Nanobody substitutions at a helical surface of Deinococcus VapC

A helical proline sits between a leucine-rich patch and a short strand on the ribonuclease VapC from Deinococcus. This surface was the site for a designed nanobody (VHH).

Target sequence: MIRLLLDTDTISLAVRGEGAVRRHLAATPLTELAVSSVTLMELEFGLSLKPARRAAVEAALSLWLPQVTVLDYGPQDALITAHIRVALRQQGQPTQPYDLLNAGMALARGLMLVTHNTREYERVDGLRLADWMGDTI

Starting nanobody: EVQLVESGGGLVQPGGSLRLSCAASGFTLRGYNMSWVRQAPGKGLEWVSYISAFLSLTNYADSVKGRFTISRDNSKNTLYLQMNSLRAEDTASYYCARAKNQPRNFDVWGQGTLVTVSS

Co-folded model of the target and the binder:
């Protein structure tokens, strides 16, 4: 059963071996992990801008990422994302729209969002967060 | 109509090489995870290799690592399996298969191409 949605920064940290991220990845069944199609777009964008990194990043990701479920960003995710965006704007705390796409998906699907950028997401009511940089598993 | 058609199989001596092709029609290969799966005579299916839709990430069964290489040419809508240092145990029908978002959940299969490794 899918439980956790990984964002782009978490995946990048896993590739670089930062913090506790690899320990969390090793301790978590891959069947519980998902990435969104939005996160895949961000990964390809970053690698296309810096193609010298592509071979090393792809080698590291090939060990585990293809076994993780890809979730298509769909209409219910979009509805919840729009609701979050309106709520934050009405609070005077607008956030960049791209950051909210994964938040909307995680909330709409009852998933925990795994991110190191918890400051941006803690303002989203009802969104469960984990930060794999920390040693707490 | 969505189709996968394999070619390039045949008879080869141990230590030899073959390159299998899998032509896709009715869909764009680039958008899907693709695998090669083989079935030796009288045996069950054995997954051989895959290449992901995104980033073209590859992985291989231990039995073929270092000898087989999966690739694709999106301009020709074609998947390849380069098989080097072939052994008798590689004798099998080789199938390409398309997966949806769930890993190894295949929804389209080709008809297969027979590879025989024999003196």
């Amino acid at each position: 059963m899918i439980r956790l949605l990984l964002d782009t920064d978490t995946i990048s940290l896993a590739v670089r071996g930062e913090g506790a991220v690899r320990r969390h990845l090793a301790a978590t069944p891959l069947t519980e992990l998902a990435v969104s199609s939005v996160t895949l777009m961000e990964l390809e964008f970053g690698l296309s801008l810096k193609p010298a990194r592509r071979a090393a990043v792809e080698a590291a990701l090939s060990l585990w990422l293809p076994q993780v479920t890809v979730l298509d960003y769909g209409p219910q995710d979009a509805l919840i994302t729009a609701h979050i965006r309106v709520a934050l704007r009405q609070q005077g705390q607008p956030t960049q729209p791209y950051d909210l796409l994964n938040a909307g998906m995680a909330l709409a699907r009852g998933l925990m969002l795994v991110t190191h950028n918890t400051r941006e997401y803690e303002r989203v009511d009802g969104l469960r967060l984990a930060d794999w940089m920390g040693d707490t598993i | 109509e969505v189709q996968l058609v394999e070619s390039g199989g045949g008879l080869v001596q141990p230590g030899g090489s073959l390159r299998l092709s899998c032509a896709a029609s009715g869909f764009t290969l680039r958008g899907y995870n693709m695998s090669w799966v083989r079935q030796a005579p009288g045996k069950g299916l054995e997954w051989v290799s895959y290449i992901s839709a995104f980033l073209s990430l590859t992985n291989y069964a231990d039995s073929v690592k270092g000898r087989f290489t999966i690739s694709r040419d999106n301009s020709k809508n074609t998947l390849y399996l380069q098989m080097n240092s072939l052994r008798a145990e590689d004798t099998a029908s080789y199938y390409c298969a398309r997966a949806k978002n769930q890993p190894r959940n295949f929804d389209v299969w080709g008809q297969g191409t027979l590879v025989t490794v024999s003196s």

All structures and effects described here were computed by modelling the complex, and none was measured. Numbering is sequential along each chain and follows no antibody scheme. Each candidate was made from, and compared with, the best design so far, called the template.

The first candidate carried L57→M in CDR2, where the leucine lay against target E58, L61, S62, L65 and P66. Predicted binding was reduced. The nanobody could not be placed reliably, so the methionine's contacts were unknown.

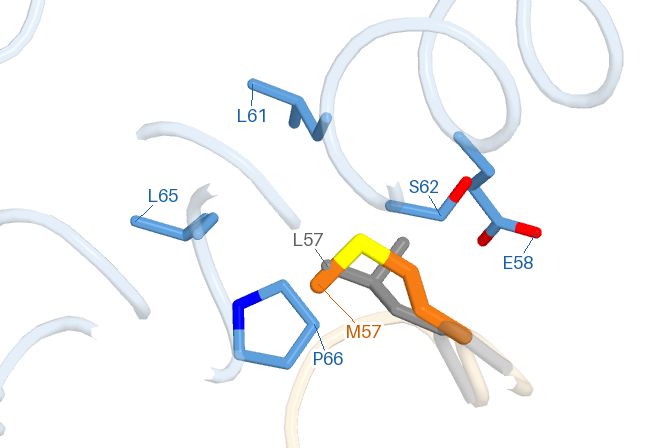
L57→M is shown with the old side chain in gray, the new one in orange, and target E58, L61, S62, L65 and P66 in blue. Dashes in these pictures mark polar contacts in a single prediction; only those that persist from model to model count as bonds in the text.

Y50→M replaced a CDR2 tyrosine that rested on target P66. The calculation strongly favored this candidate, and it became the template. Methionine kept the proline contact, while binder F54 gained target L65, binder Q102 gained target T69, and binder L55 lost target E44. A slimmer side chain may have let both loops settle better against the target.

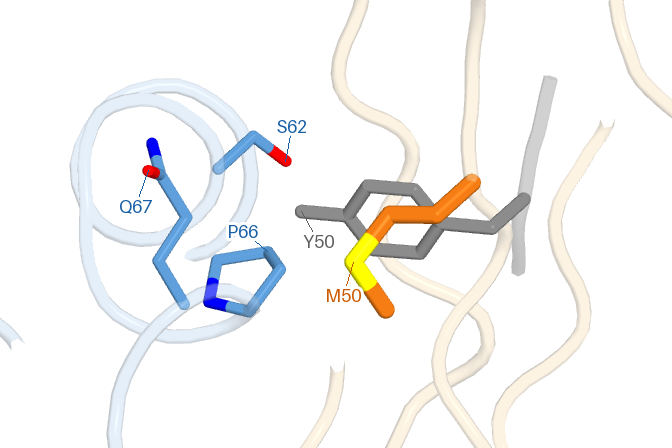
Y50→M is shown with target S62, P66 and Q67.

In CDR3, Q102→G removed the side chain that now met target T69. It was predicted to destabilize the complex greatly. Glycine only grazed T69, and binder N101 lost its backbone-to-backbone hydrogen bond with target V70. Binder F54 also left target L43 and L65, as binder L55 picked up target L43 and E44. Glycine's flexibility probably loosened the loop's pairing with the strand.

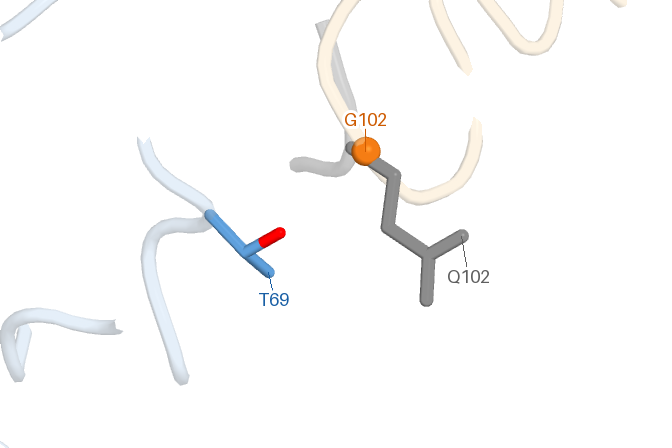
Q102→G is shown beside target T69.

L57→M was next made on the M50 template, whose leucine also touched target E58, L61, S62, L65 and P66. Predicted binding fell sharply. Methionine retained these contacts except for E58, and binder F54 lost target L65. The branched shape of leucine seemed to fit this helix better than a flexible, linear chain.

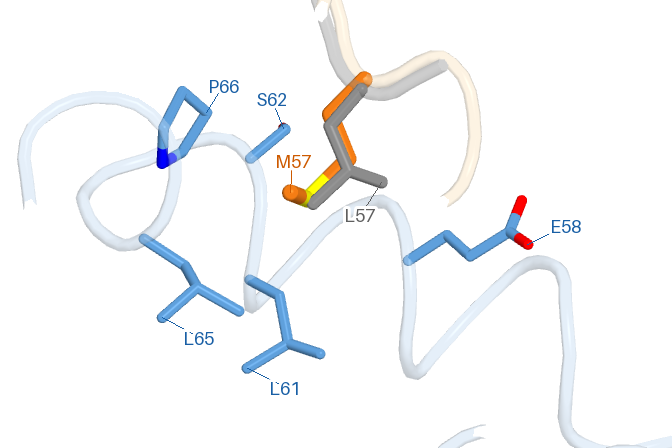
L57→M on the M50 template is shown with target E58, L61, S62, L65 and P66.

N101→R altered a CDR3 asparagine that lay against target V70, bonded to its backbone through both main chain and side chain, and hydrogen-bonded to target D72. The candidate was strongly disfavored by the calculation. Arginine formed a salt bridge with D72, and the backbone of binder T58 bonded to target S62, but the V70 interactions disappeared. Binder F54 and Q102 also lost target L65 and T69, respectively. The charge pair apparently could not replace close pairing with the strand.

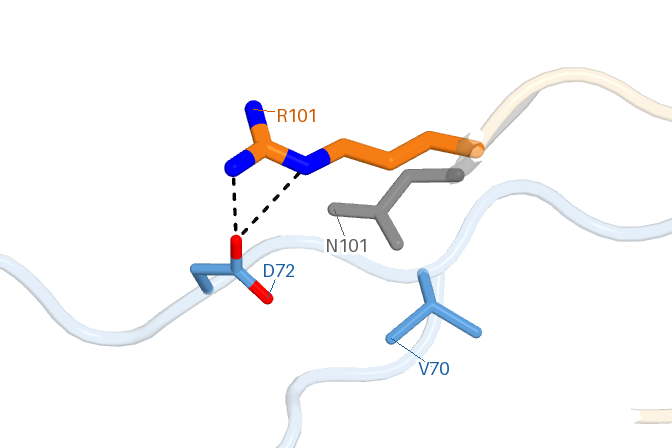
N101→R is shown with target V70 and D72.

N101→D put an acid of similar shape in place of the same amide, the partner of target V70 and D72. A large reduction in predicted binding followed. Aspartate merely brushed target T69 and V70, while binder F54 lost target L65 and binder P103 lost target P66. A carboxylate lacks the amide's hydrogen-bond donor and was probably repelled by D72.

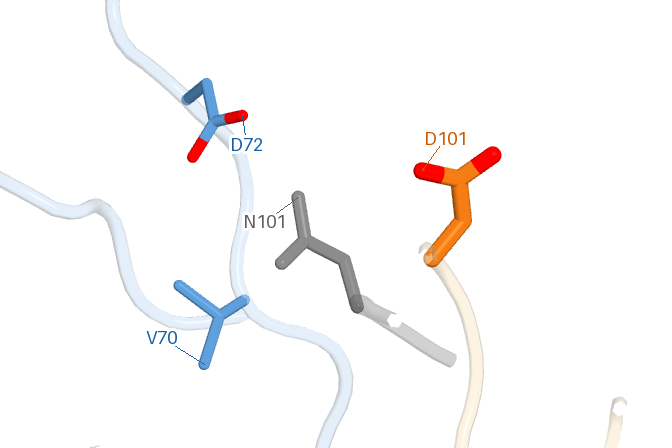
N101→D is shown with target V70 and D72.

L57→R introduced a charge where leucine contacted the target helix at E58, L61, S62, L65 and P66. The calculation disfavored it heavily. No dependable arrangement of the complex emerged. Although target E58 offered an opposite charge, arginine was plausibly too long and polar for the space beside target L61 and L65.

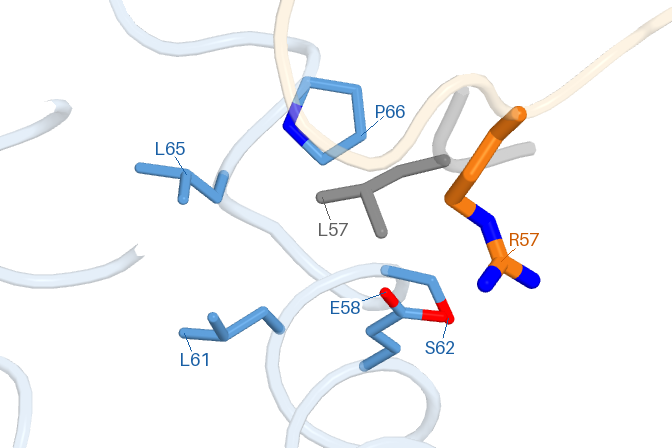
L57→R is shown with target E58, L61, S62, L65 and P66.

L55→D changed the nearby CDR2 leucine that touched target L47 and E58. Predicted binding was greatly reduced. The nanobody's position was too uncertain to assign contacts, but aspartate would be expected to remove nonpolar surface from L47 and bring a like charge near E58.

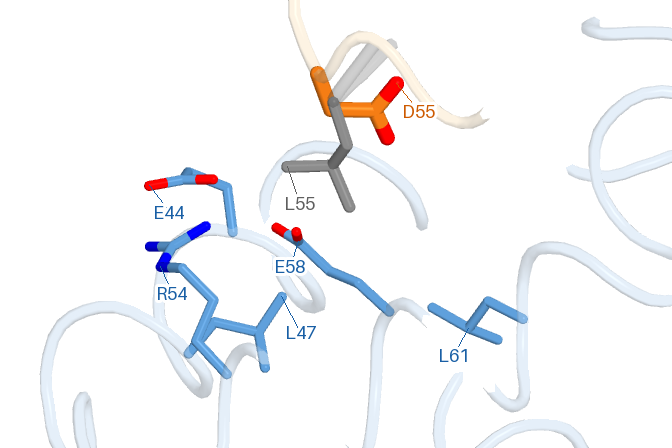
L55→D is laid onto the template's pose, with target E44, L47, R54, E58 and L61.

L55→N placed a neutral amide at the same contact with target L47 and E58. This too was predicted to destabilize the complex severely, again without a reliable placement. Charge repulsion alone therefore could not explain both results, which suggested a need for leucine's hydrophobic bulk.

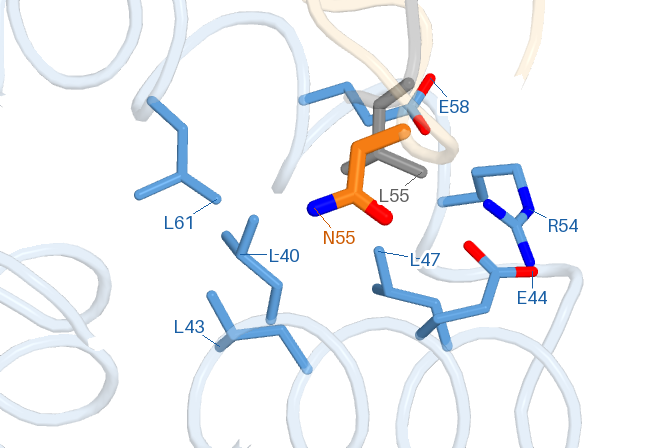
L55→N is shown with target L40, L43, E44, L47, R54, E58 and L61.

F54→I exchanged the CDR2 aromatic ring that covered target L40, L43 and L65 for a branched aliphatic group. The calculation disfavored the substitution. Isoleucine reached only L40, and binder L55 moved from target L47 to L43 and E44. Hydrophobic character appeared insufficient without the ring's reach.

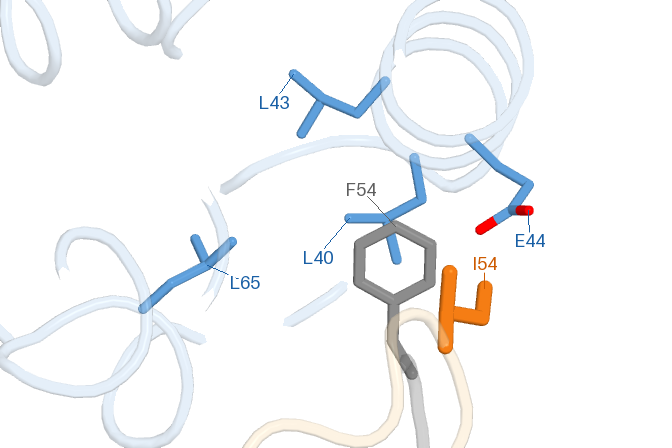
F54→I is shown with target L40, L43, E44 and L65.

N101→S shortened the residue that hydrogen-bonded to target V70 and D72. Predicted binding dropped steeply. Serine made no persistent contact, binder F54 lost target L43 and L65, and binder L55 traded target L47 for E44, although the backbone of binder T58 bonded to target S62. Together with arginine and aspartate, serine suggested that both the length and the amide of asparagine mattered.

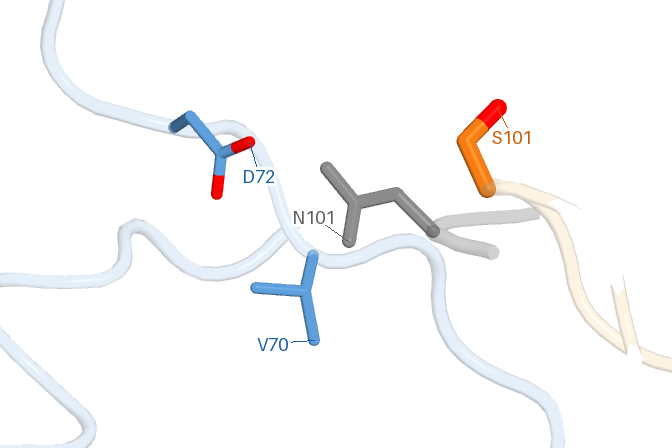
N101→S is shown with target V70 and D72.

P103→N replaced the CDR3 proline nestled against target P66, Q67 and V68. The complex was predicted to be much less stable. The nanobody shifted, leaving asparagine in only glancing contact with target T69. Binder F54 lost target L43 and L65, and binder L55 moved from target L47 to L43 and E44. Proline likely supplied both a compact packing surface and a restraint on the loop.

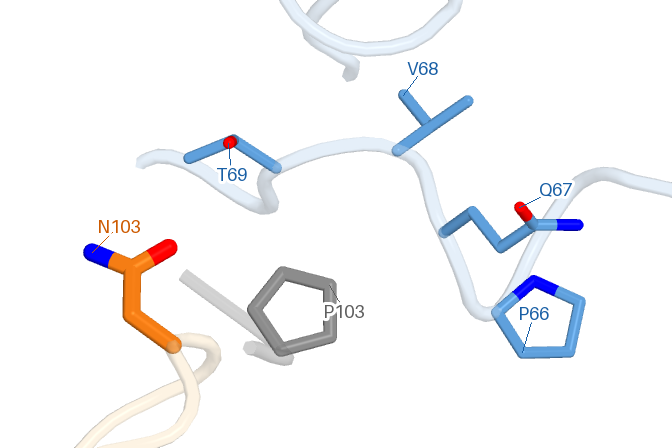
P103→N is shown with target P66, Q67, V68 and T69.

F54→G removed the whole side chain lying across target L40, L43 and L65. It was strongly disfavored by the calculation. Glycine scarcely reached target E44, and binder L55 again moved from target L47 to L43 and E44. Binder N59 lost a hydrogen bond to the backbone of target S62, and binder N101 lost its packing against target V70. The larger penalty than with isoleucine was consistent with a need to cover the leucine patch.

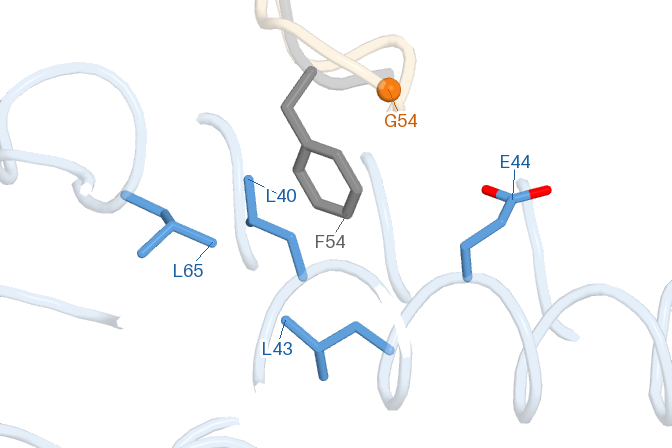
F54→G is shown with target L40, L43, E44 and L65.

G31→E added an acidic side chain in CDR1, where glycine had no sustained contact with the target. Predicted binding improved, and the substitution joined M50 in the template. Glutamate made no lasting contact either, and binder Q102 drew back from target T69. The contacts did not explain the gain.

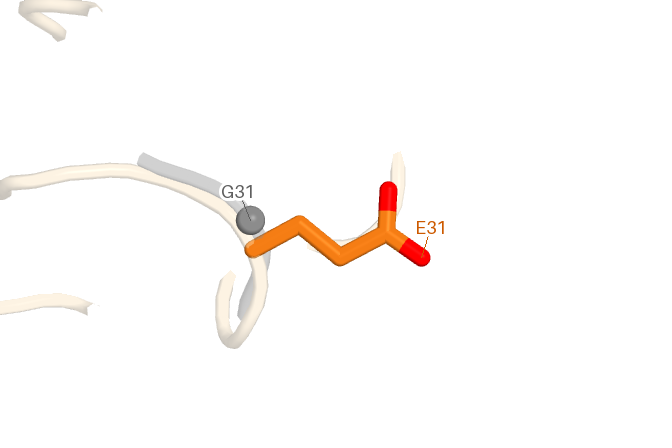
G31→E is shown with no target residue near enough to be drawn.

Q102→W put a large aromatic group where glutamine now only skimmed target T69. The calculation disfavored it by a wide margin. Tryptophan lay against target L40 and V70 and hydrogen-bonded to the backbone of target V68, but the nanobody shifted. Binder F54 lost target L43 and L65, and binder L55 exchanged target E58 for L43. The new local contacts seemed to come at the expense of the CDR2 fit.

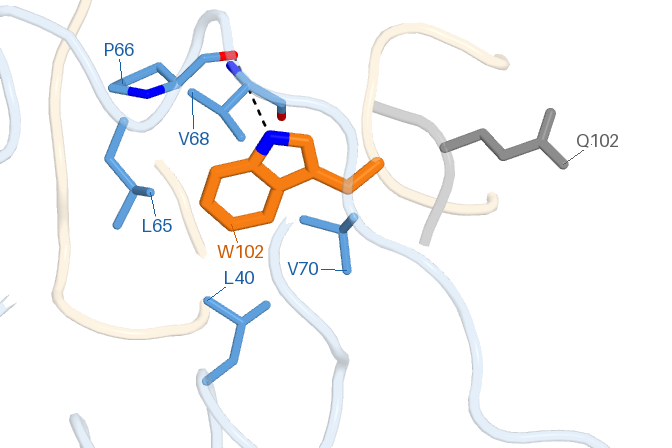
Q102→W is shown with target L40, L65, P66, V68 and V70, with the template laid onto the new pose.

M50→I changed the methionine resting on target P66 to a branched residue. It was predicted to stabilize the complex and was retained. Isoleucine kept the proline contact, and binder S52 joined it there. Binder N59 gave up target P66 and a hydrogen bond to target Q67, bonding instead to the backbone of target L63. The shorter, stiffer side chain may have let its neighbors fit the helix better.

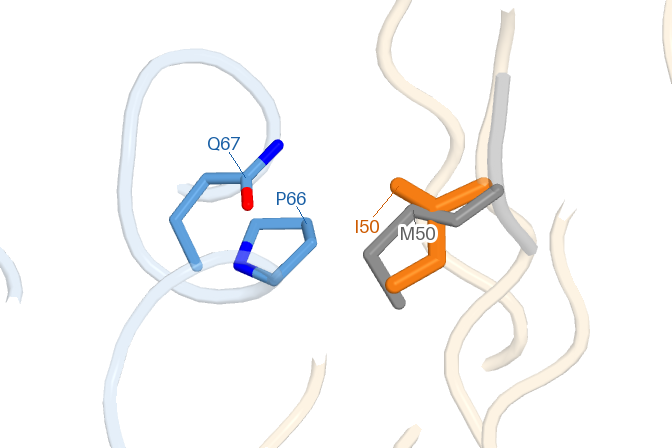
M50→I is shown with target P66 and Q67.

The best design overall was G31→E/Y50→I. The calculation strongly favored it over the starting nanobody, and its interface was predicted with confidence.

Final nanobody: EVQLVESGGGLVQPGGSLRLSCAASGFTLREYNMSWVRQAPGKGLEWVSIISAFLSLTNYADSVKGRFTISRDNSKNTLYLQMNSLRAEDTASYYCARAKNQPRNFDVWGQGTLVTVSS

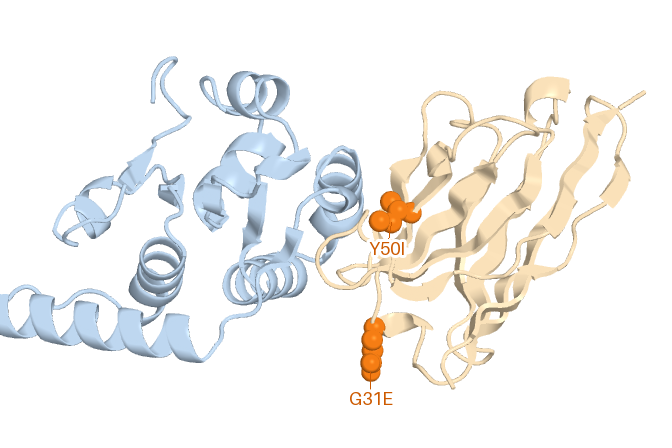
The final complex is shown with the target in pale blue, the binder in pale orange, and the G31→E/Y50→I side chains as orange spheres.

Taken together, the predictions favored a binder that covered the target helices with hydrophobic CDR2 side chains and paired CDR3 with the adjoining strand. In CDR2, this meant an aromatic ring at 54 over target L40, L43 and L65, leucine at 55 against target L47 and E58, and leucine at 57 along the target helix from E58 to P66. At binder position 50, beside target P66, isoleucine was preferred to methionine and methionine to tyrosine, with binder N59 bonding to the helix backbone nearby. In CDR3, the predictions favored asparagine at 101 for target V70 and D72, glutamine at 102 beside target T69, and proline at 103 against target P66 to V68. Glutamate at binder position 31 helped without a steady contact. The changes to avoid, by these calculations, were polar residues at 55, methionine or arginine at 57, smaller side chains at 54, glycine or tryptophan at 102, and loss of the amide at 101 or the proline at 103, even when a replacement offered a new salt bridge or extra packing.